The target was a PepSY-like domain-containing protein.

Target sequence: MSVSFTSCQGEDVAPQDVPSVVTNTLMSAFPNATDLDWEKKNGSYEADFDIDTVDYEALLDASGKMLQVKHEITEVQLPETVKNTISQNYKDTRIDDAEMVEKGSDKYYQVELESSGPDQKLVFSADGVVQTDISYWD

Starting binder: NLKKAIIKLKMMIITFKIKVKAVKFKIIYVKFRIISAIIDVKKNGTENDKERLKSLLSKLPDLKQDLIKTIKRRTKLIKNYIIEQIKKYLKNQ

Modelled complex:
């Protein structure tokens, strides 16, 4: 029997073991971050934190470069372009989860849709175009 | 001061309860969706129904892992805060 395990998870990292440049970049970008927790992931650092009760995640490389950041959003906060694409091309679905992702100057919207079939994880541009070359960030 | 530390600890405990409840509600919802999907497979038996059931069944372990991660993170945050406050108190003796 072949057994598949989900074993490629980040490892907890104590705050003092995070490079100063990484912590400084995060705190400069998000001075109001609370409940900060770090994981080391493939030579990069992933931060989980809260801003006014909203869940944020950030990924930084070891040099302190902010690679990507996401936070949860509500359906109302999705661009109308994204909502229009969903209503037109993904009929009879319900938005189960929504997040805004920033990669450099680019913004993307990650949406999980509930339907009568399998749930779909989609990445949209701000213009409401489904992105096939950008991986959904779990 | 001690009063500020107690207030912050209480807020951390409240946040812990809220975040854990949110994940538990997601788990309960997926369980209801699984029951509904099983009924649909028995009633209609389409490939779409079977694919939806398979997808939902795979979500449950992921959500249980999310629950464990949430509990671990929030417990670690509270523990580290308590230790930090004890160290500050002992240093000022």
């Amino acid at each position: 029997m072949s057994v598949s395990f989900t074993s490629c998870q980040g490892e907890d990292v104590a705050p003092q073991d995070v490079p100063s440049v990484v912590t400084n970049t995060l705190m400069s970008a998000f001075p109001n971050a609370t409940d900060l927790d770090w994981e080391k992931k493939n030579g990069s650092y992933e931060a989980d934190f809260d801003i006014d009760t909203v869940d944020y995640e950030a990924l930084l490389d070891a040099s302190g470069k902010m690679l990507q950041v996401k936070h949860e959003i509500t359906e109302v906060q999705l661009p109308e372009t994204v909502k229009n694409t969903i209503s037109q091309n993904y009929k009879d679905t319900r938005i189960d989860d929504a997040e805004m992702v920033e990669k450099g100057s680019d913004k993307y919207y990650q949406v999980e849709l509930e339907s009568s079939g399998p749930d779909q994880k989609l990445v949209f541009s701000a213009d409401g175009v489904v992105q096939t070359d950008i991986s959904y960030w779990d | 001061n001690l009063k500020k530390a107690i207030i912050k600890l209480k807020m951390m405990i409240i946040t812990f309860k809220i975040k854990v409840k949110a994940v538990k509600f997601k788990i309960i919802y997926v369980k209801f969706r699984i029951i509904s999907a099983i009924i649909d497979v028995k009633k209609n038996g389409t490939e779409n129904d079977k694919e939806r059931l398979k997808s939902l069944l795979s979500k449950l372990p992921d959500l249980k892992q999310d629950l464990i991660k949430t509990i671990k993170r929030r417990t670690k945050l509270i523990k580290n805060y308590i230790i930090e406050q004890i160290k500050k108190y002992l240093k000022n003796q």

Every structure here was predicted, and every verdict on binding was drawn from those predictions, with nothing measured in the lab.

The first design put R74->V into the starting binder, which served as the initial template, and the model judged it less likely to bind. R74, on the binder's second helix, had formed salt bridges with target D35 and D50. Valine is short and uncharged, so it probably had little to offer those carboxylates in exchange. The variant could not be placed reliably on the target, and the mutation was dropped.

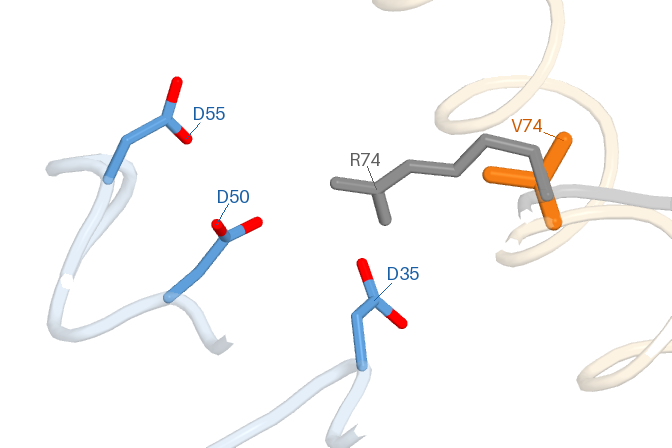
R74->V near target D35, D50 and D55, with the old side chain in gray, the new one in orange and target residues in blue. Only one of the repeated predictions is pictured each time, with dashes for its possible hydrogen bonds; the discussion ignores those that don't recur across predictions.

Y29->D + R52->T made binding much less likely, by the model. In the template, Y29 on helix 1 hydrogen-bonded to target E114, while R52 on helix 2 lay along the target's S116-G117-P118 loop and bonded to the S116 backbone. No dependable complex emerged for the variant. Aspartate may have been repelled by E114, and threonine may have been too short for the loop, but the two effects could not be separated.

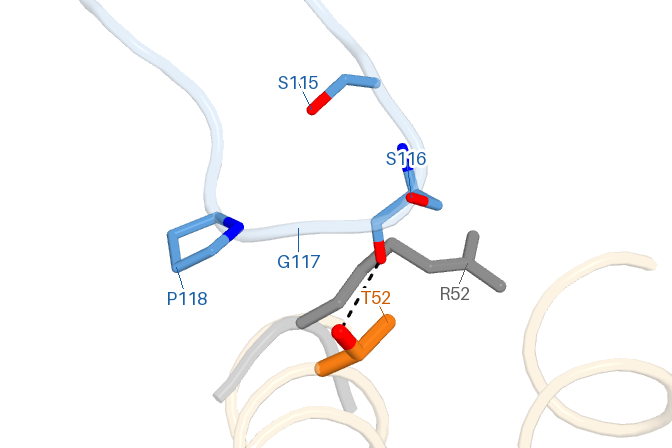
The R52->T mutation beside target S115, S116, G117 and P118.

With R74->Y, the model rated the binder much more likely to bind. Tyrosine gave up the arginine's salt bridges and instead rested against target D35 and hydrogen-bonded to it. Binder K19 also traded a bond to the backbone of target T53 for a salt bridge with D50. A broad ring with a polar tip plausibly suited D35 in a way valine could not, while leaving D50 available to another partner. This design became the template.

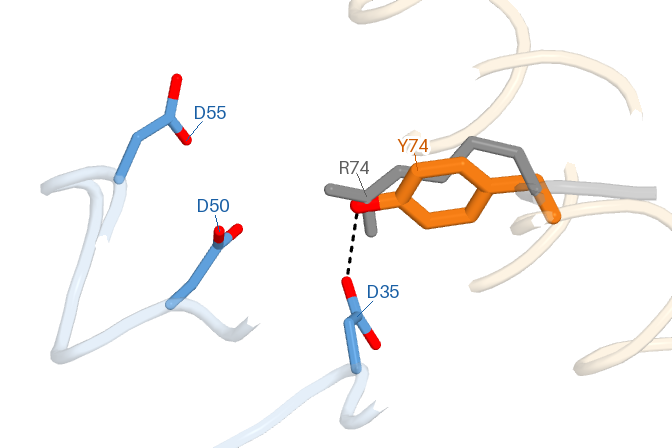
R74->Y shown with target D35, D50 and D55.

Next came Y29->K + Y74->R, which was predicted to be far less likely to bind. Binder Y29 had leaned on target E114 and hydrogen-bonded to it and to R94, whereas the lysine formed salt bridges with target D96 and E114. The restored R74 paired with target D35 and D50 again, and binder K19 returned to its earlier arrangement. Undoing the previous gain could have explained the loss by itself, so this said little about lysine at 29. Both tyrosines stayed.

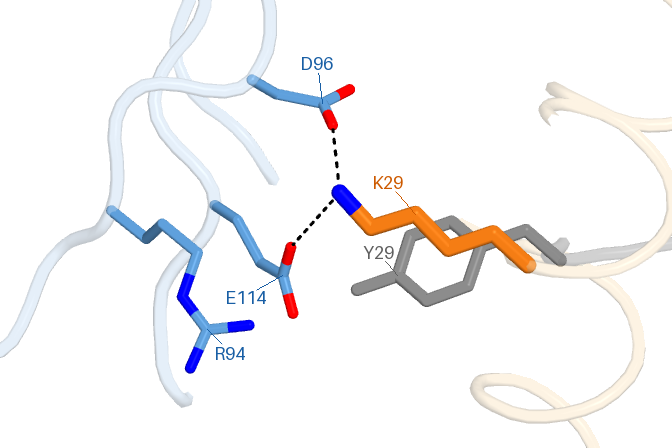
The Y29->K mutation among target R94, D96 and E114.

R52->L on its own left the binder much less likely to bind in the model. The arginine had lain against target S116 and G117 and donated a hydrogen bond to the S116 backbone. Leucine gave no trustworthy pose to compare. Its side chain is shorter, branched and unable to hydrogen-bond, which suggested that this loop preferred a long, flexible, polar neighbor. The template kept R52.

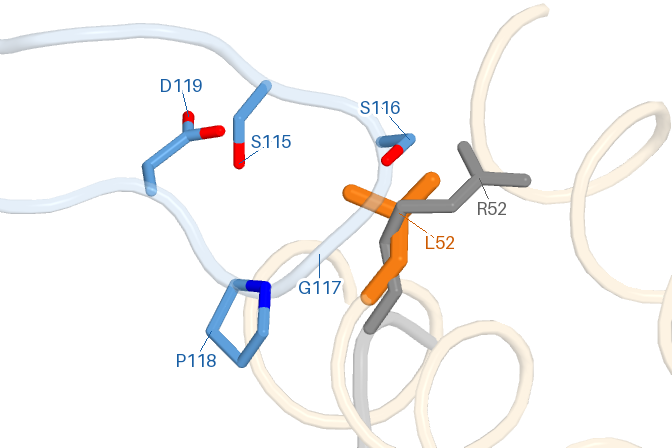
R52->L laid onto the template's pose, alongside the target loop from S115 to D119.

T15->A, on helix 1, also came out far less likely to bind, according to the prediction. Threonine had only grazed target D35, and alanine made no consistent contact. Elsewhere, binder Y29 lost its hydrogen bond to target R94. Those small changes did not really explain so large a drop, and the mutation was not kept.

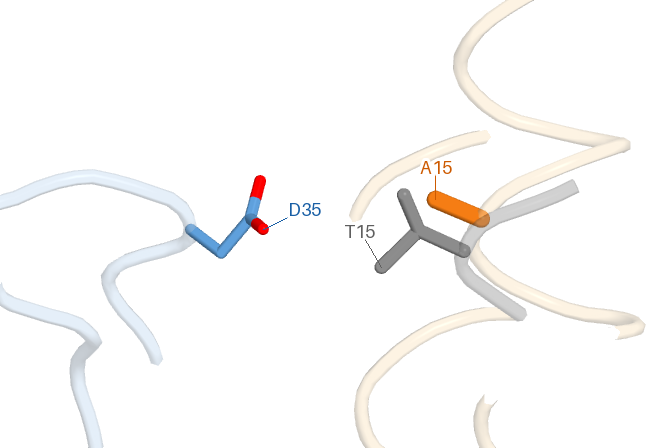
T15->A next to target D35.

The model found R73->N + K76->H much less likely to bind. Binder R73 had been closely engaged, bonding to the backbone of target D35, lying across D37 and D48, and pairing with D50. Binder K76, about a turn along helix 2, had formed a salt bridge with target D37. The variant's position was uncertain. Both replacements are shorter and mostly uncharged at neutral pH, so lost reach and charge were likely causes, though neither mutation could be blamed alone.

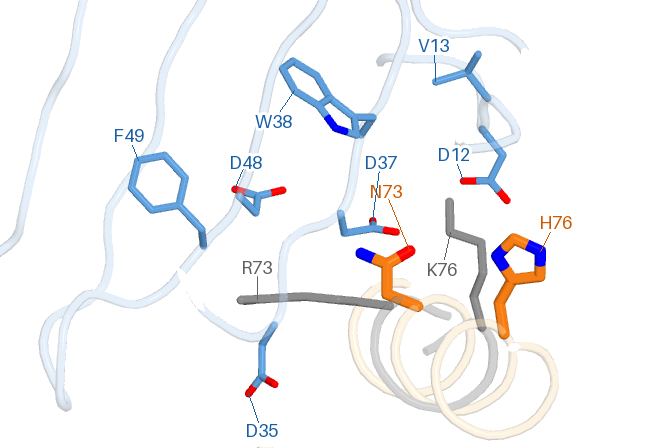
R73->N + K76->H overlaid on the template's pose, with target residues including D12, D35, D37 and D48.

A22->K + L77->K, again made on the Y74 template, sharply lowered the predicted likelihood of binding. Binder A22 had no regular partner on the target, while binder L77 sat against target D35. The model settled on no convincing arrangement for this design. Losing the leucine's close fit may have mattered, and adding positive charge was evidently not enough, even against such an acidic surface. The pair was discarded.

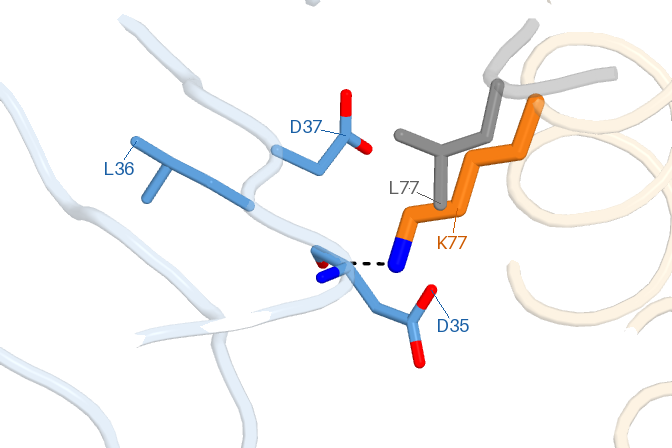
The L77->K mutation by target D35, L36 and D37.

D62->L, on helix 2, was about as likely to bind as the template, by the model. The aspartate had made only glancing contact with target F5, and leucine found no lasting partner. A salt bridge appeared between binder K76 and target D12 without shifting the outcome. Position 62 seemed peripheral, since swapping an acid for a hydrophobic residue mattered so little, and the template was unchanged.

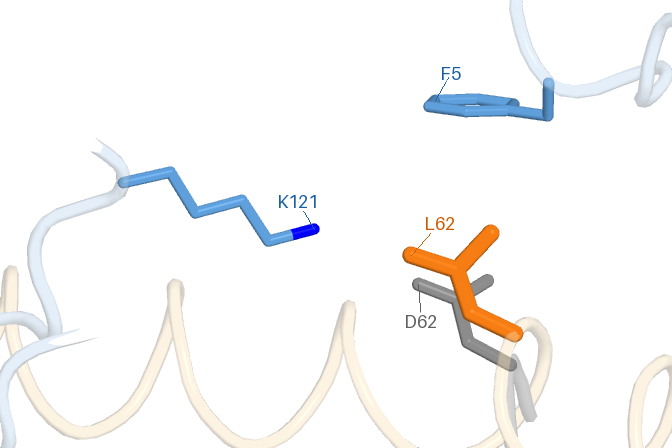
D62->L with target F5 and K121.

T15->K produced a design that the model considered more likely to bind. Where threonine had just brushed target D35, lysine lay against it and formed salt bridges with D35 and D50. Binder K76 also picked up target D12, while binder R52 lost its bond to the target's S116 backbone. Together with the alanine result, this suggested that position 15 rewarded a side chain able to reach the acidic patch, especially with a positive charge at its end. K15 joined Y74 in the template.

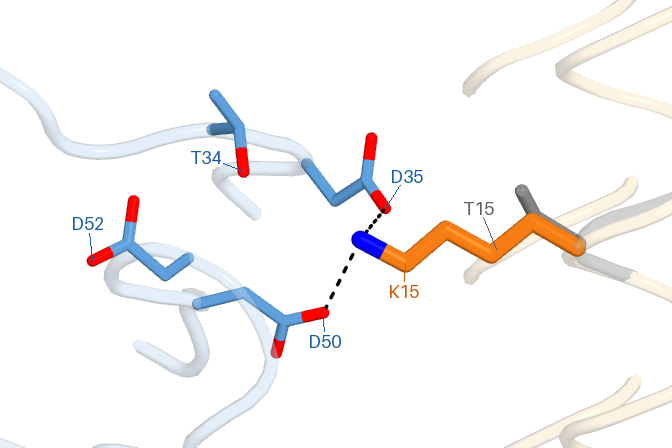
T15->K near target T34, D35, D50 and D52.

On that template, R33->S was computed to be much less likely to bind. R33, on helix 1, had pressed against target E114 and formed salt bridges with E114 and D119, whereas serine held no stable contact. Binder S55 gained a bond to the backbone of target D119, and binder K59 a salt bridge with target D96. However, binder N48 and Y74 lost their hydrogen bonds to the target's S116 backbone and D35, respectively. Such widely spread changes hinted that R33 helped seat the whole binder, and it was retained.

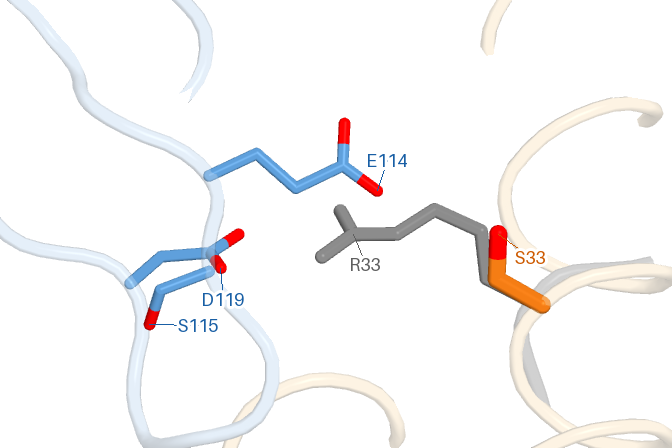
R33->S facing target E114, S115 and D119.

A22->K + K76->R made the binder more likely to bind, in the model's estimate. Unlike alanine, K22 reached from helix 1 to form salt bridges with target D55 and E72. R76 kept the lysine's pairings with target D12 and D37 and added E39, perhaps because its broad guanidinium group could span several carboxylates. Binder K69 also gained target E57. Neither mutation was tested alone, so the credit could not be divided, and both entered the template. The result did point toward L77->K as the trouble in the earlier design containing K22, although the backgrounds differed.

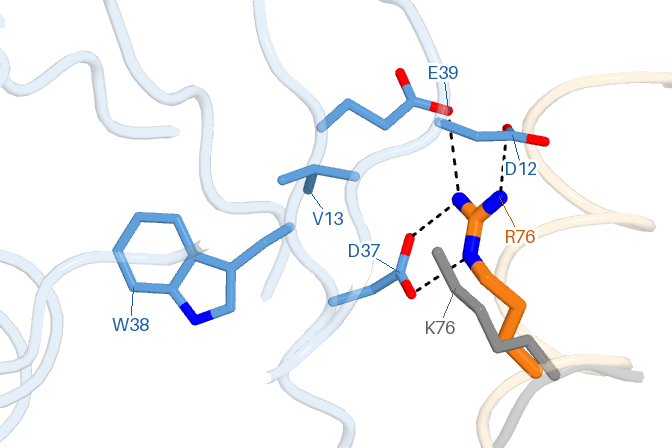
The K76->R mutation with target D12, V13, D37, W38 and E39.

K69->H left the modelled likelihood of binding essentially unchanged. The lysine, on helix 2, had formed salt bridges with target E46, D48 and E57, and histidine replaced them with hydrogen bonds to target E39 and D48. Those polar contacts apparently compensated, so a full positive charge did not seem essential here. K69 remained in the template.

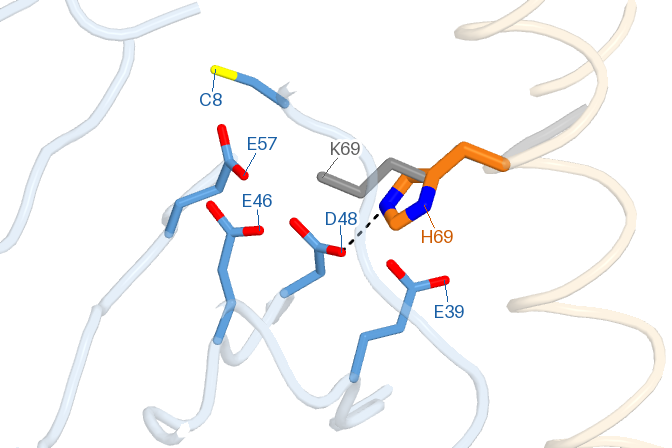
K69->H among target C8, E39, E46, D48 and E57.

For R73->Y, the prediction was a binder far less likely to bind. Arginine had bonded to the target's D35 backbone, stretched over D37 and D48, and paired with D50, and the tyrosine variant could not be docked with any certainty. A rigid, neutral ring probably could not reproduce that mix of reach and charge, in keeping with the earlier design carrying asparagine here. The swap that had helped at position 74 thus did not transfer next door, and R73 stayed.

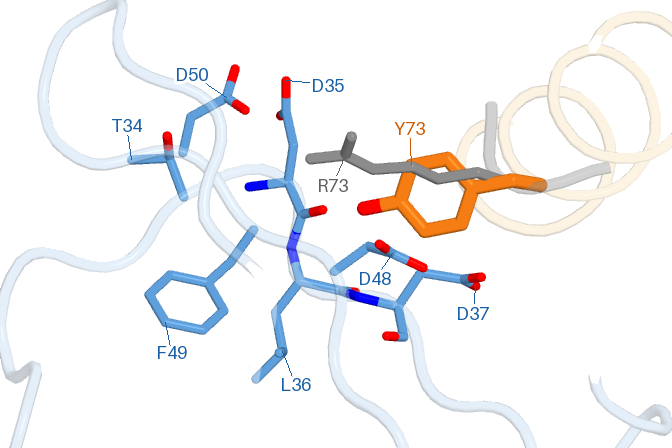
R73->Y superposed on the template's pose, with target residues including D35, D37, D48 and D50.

K59->P was much less likely to bind, by the model. The lysine had formed salt bridges with target E112 and D119, and proline kept no contact of note. Binder N48 lost its bond to the backbone of target S116, while binder D62 gained a salt bridge with target K121. Besides removing the charge, proline lacks the backbone NH that a helix relies on, so it may also have distorted helix 2. The mutation was set aside.

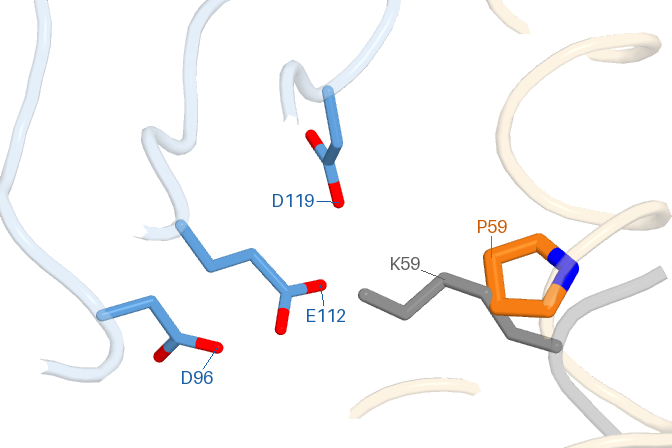
K59->P opposite target D96, E112 and D119.

With K59->H + Y74->S, the model again saw binding as far less likely. H59 touched target D119 but made none of the lysine's salt bridges, and S74 lost the tyrosine's hold on target D35. Binder K22, N48 and K69 also lost their links to target D55, S116 and E46, respectively. Either mutation could have been responsible. Still, the result fitted a need for positive charge at 59 and for more than a small side chain at 74, and the template stood.

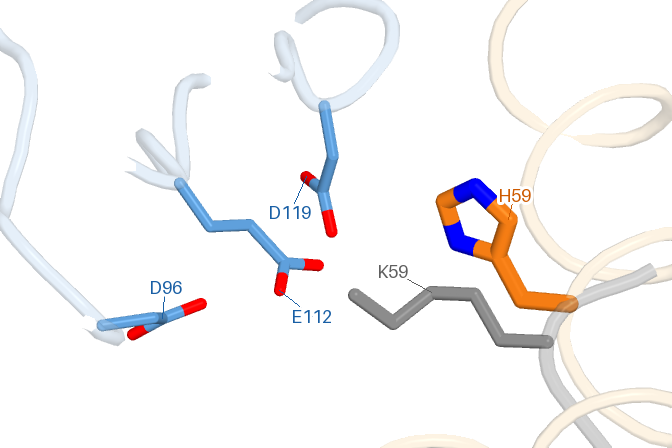
The K59->H mutation beside target D96, E112 and D119.

The best design overall carried T15->K + A22->K + R74->Y + K76->R. The model rated it much more likely to bind than the starting binder and predicted its interface with confidence.

Final sequence: NLKKAIIKLKMMIIKFKIKVKKVKFKIIYVKFRIISAIIDVKKNGTENDKERLKSLLSKLPDLKQDLIKTIKRYTRLIKNYIIEQIKKYLKNQ

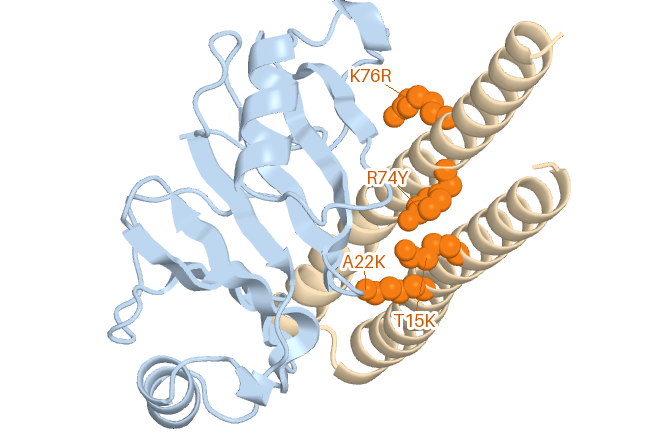
The whole final complex, with the target in pale blue, the binder in pale orange and the side chains that differ from the start as orange spheres.

Against this target, the predictions favored long, positively charged side chains placed within reach of specific carboxylates. On binder helix 1, that meant lysines at 15, 19 and 22 for target D35, D50, D55 and E72, and arginine at 33 for target E114 and D119. On helix 2, it meant K59 for target E112 and D119, R73 across target D35, D37, D48 and D50, and R76 for target D12, D37 and E39. Binder position 69 accepted lysine or histidine, and 62 accepted aspartate or leucine.

The model also favored a close fit alongside those charges. Tyrosine did best at binder position 74, where it met target D35 together with binder L77. Binder Y29 lay against target E114, and binder N48, E51, R52 and S55 lined the target loop from S116 to P118, with arginine preferred to leucine at 52. The predictions argued against small side chains at binder positions 15, 33 and 74, neutral replacements for R52 or R73, and proline at 59. More tentatively, because they appeared only in paired mutations, aspartate at 29, histidine at 59 and lysine at 77 also looked worth avoiding.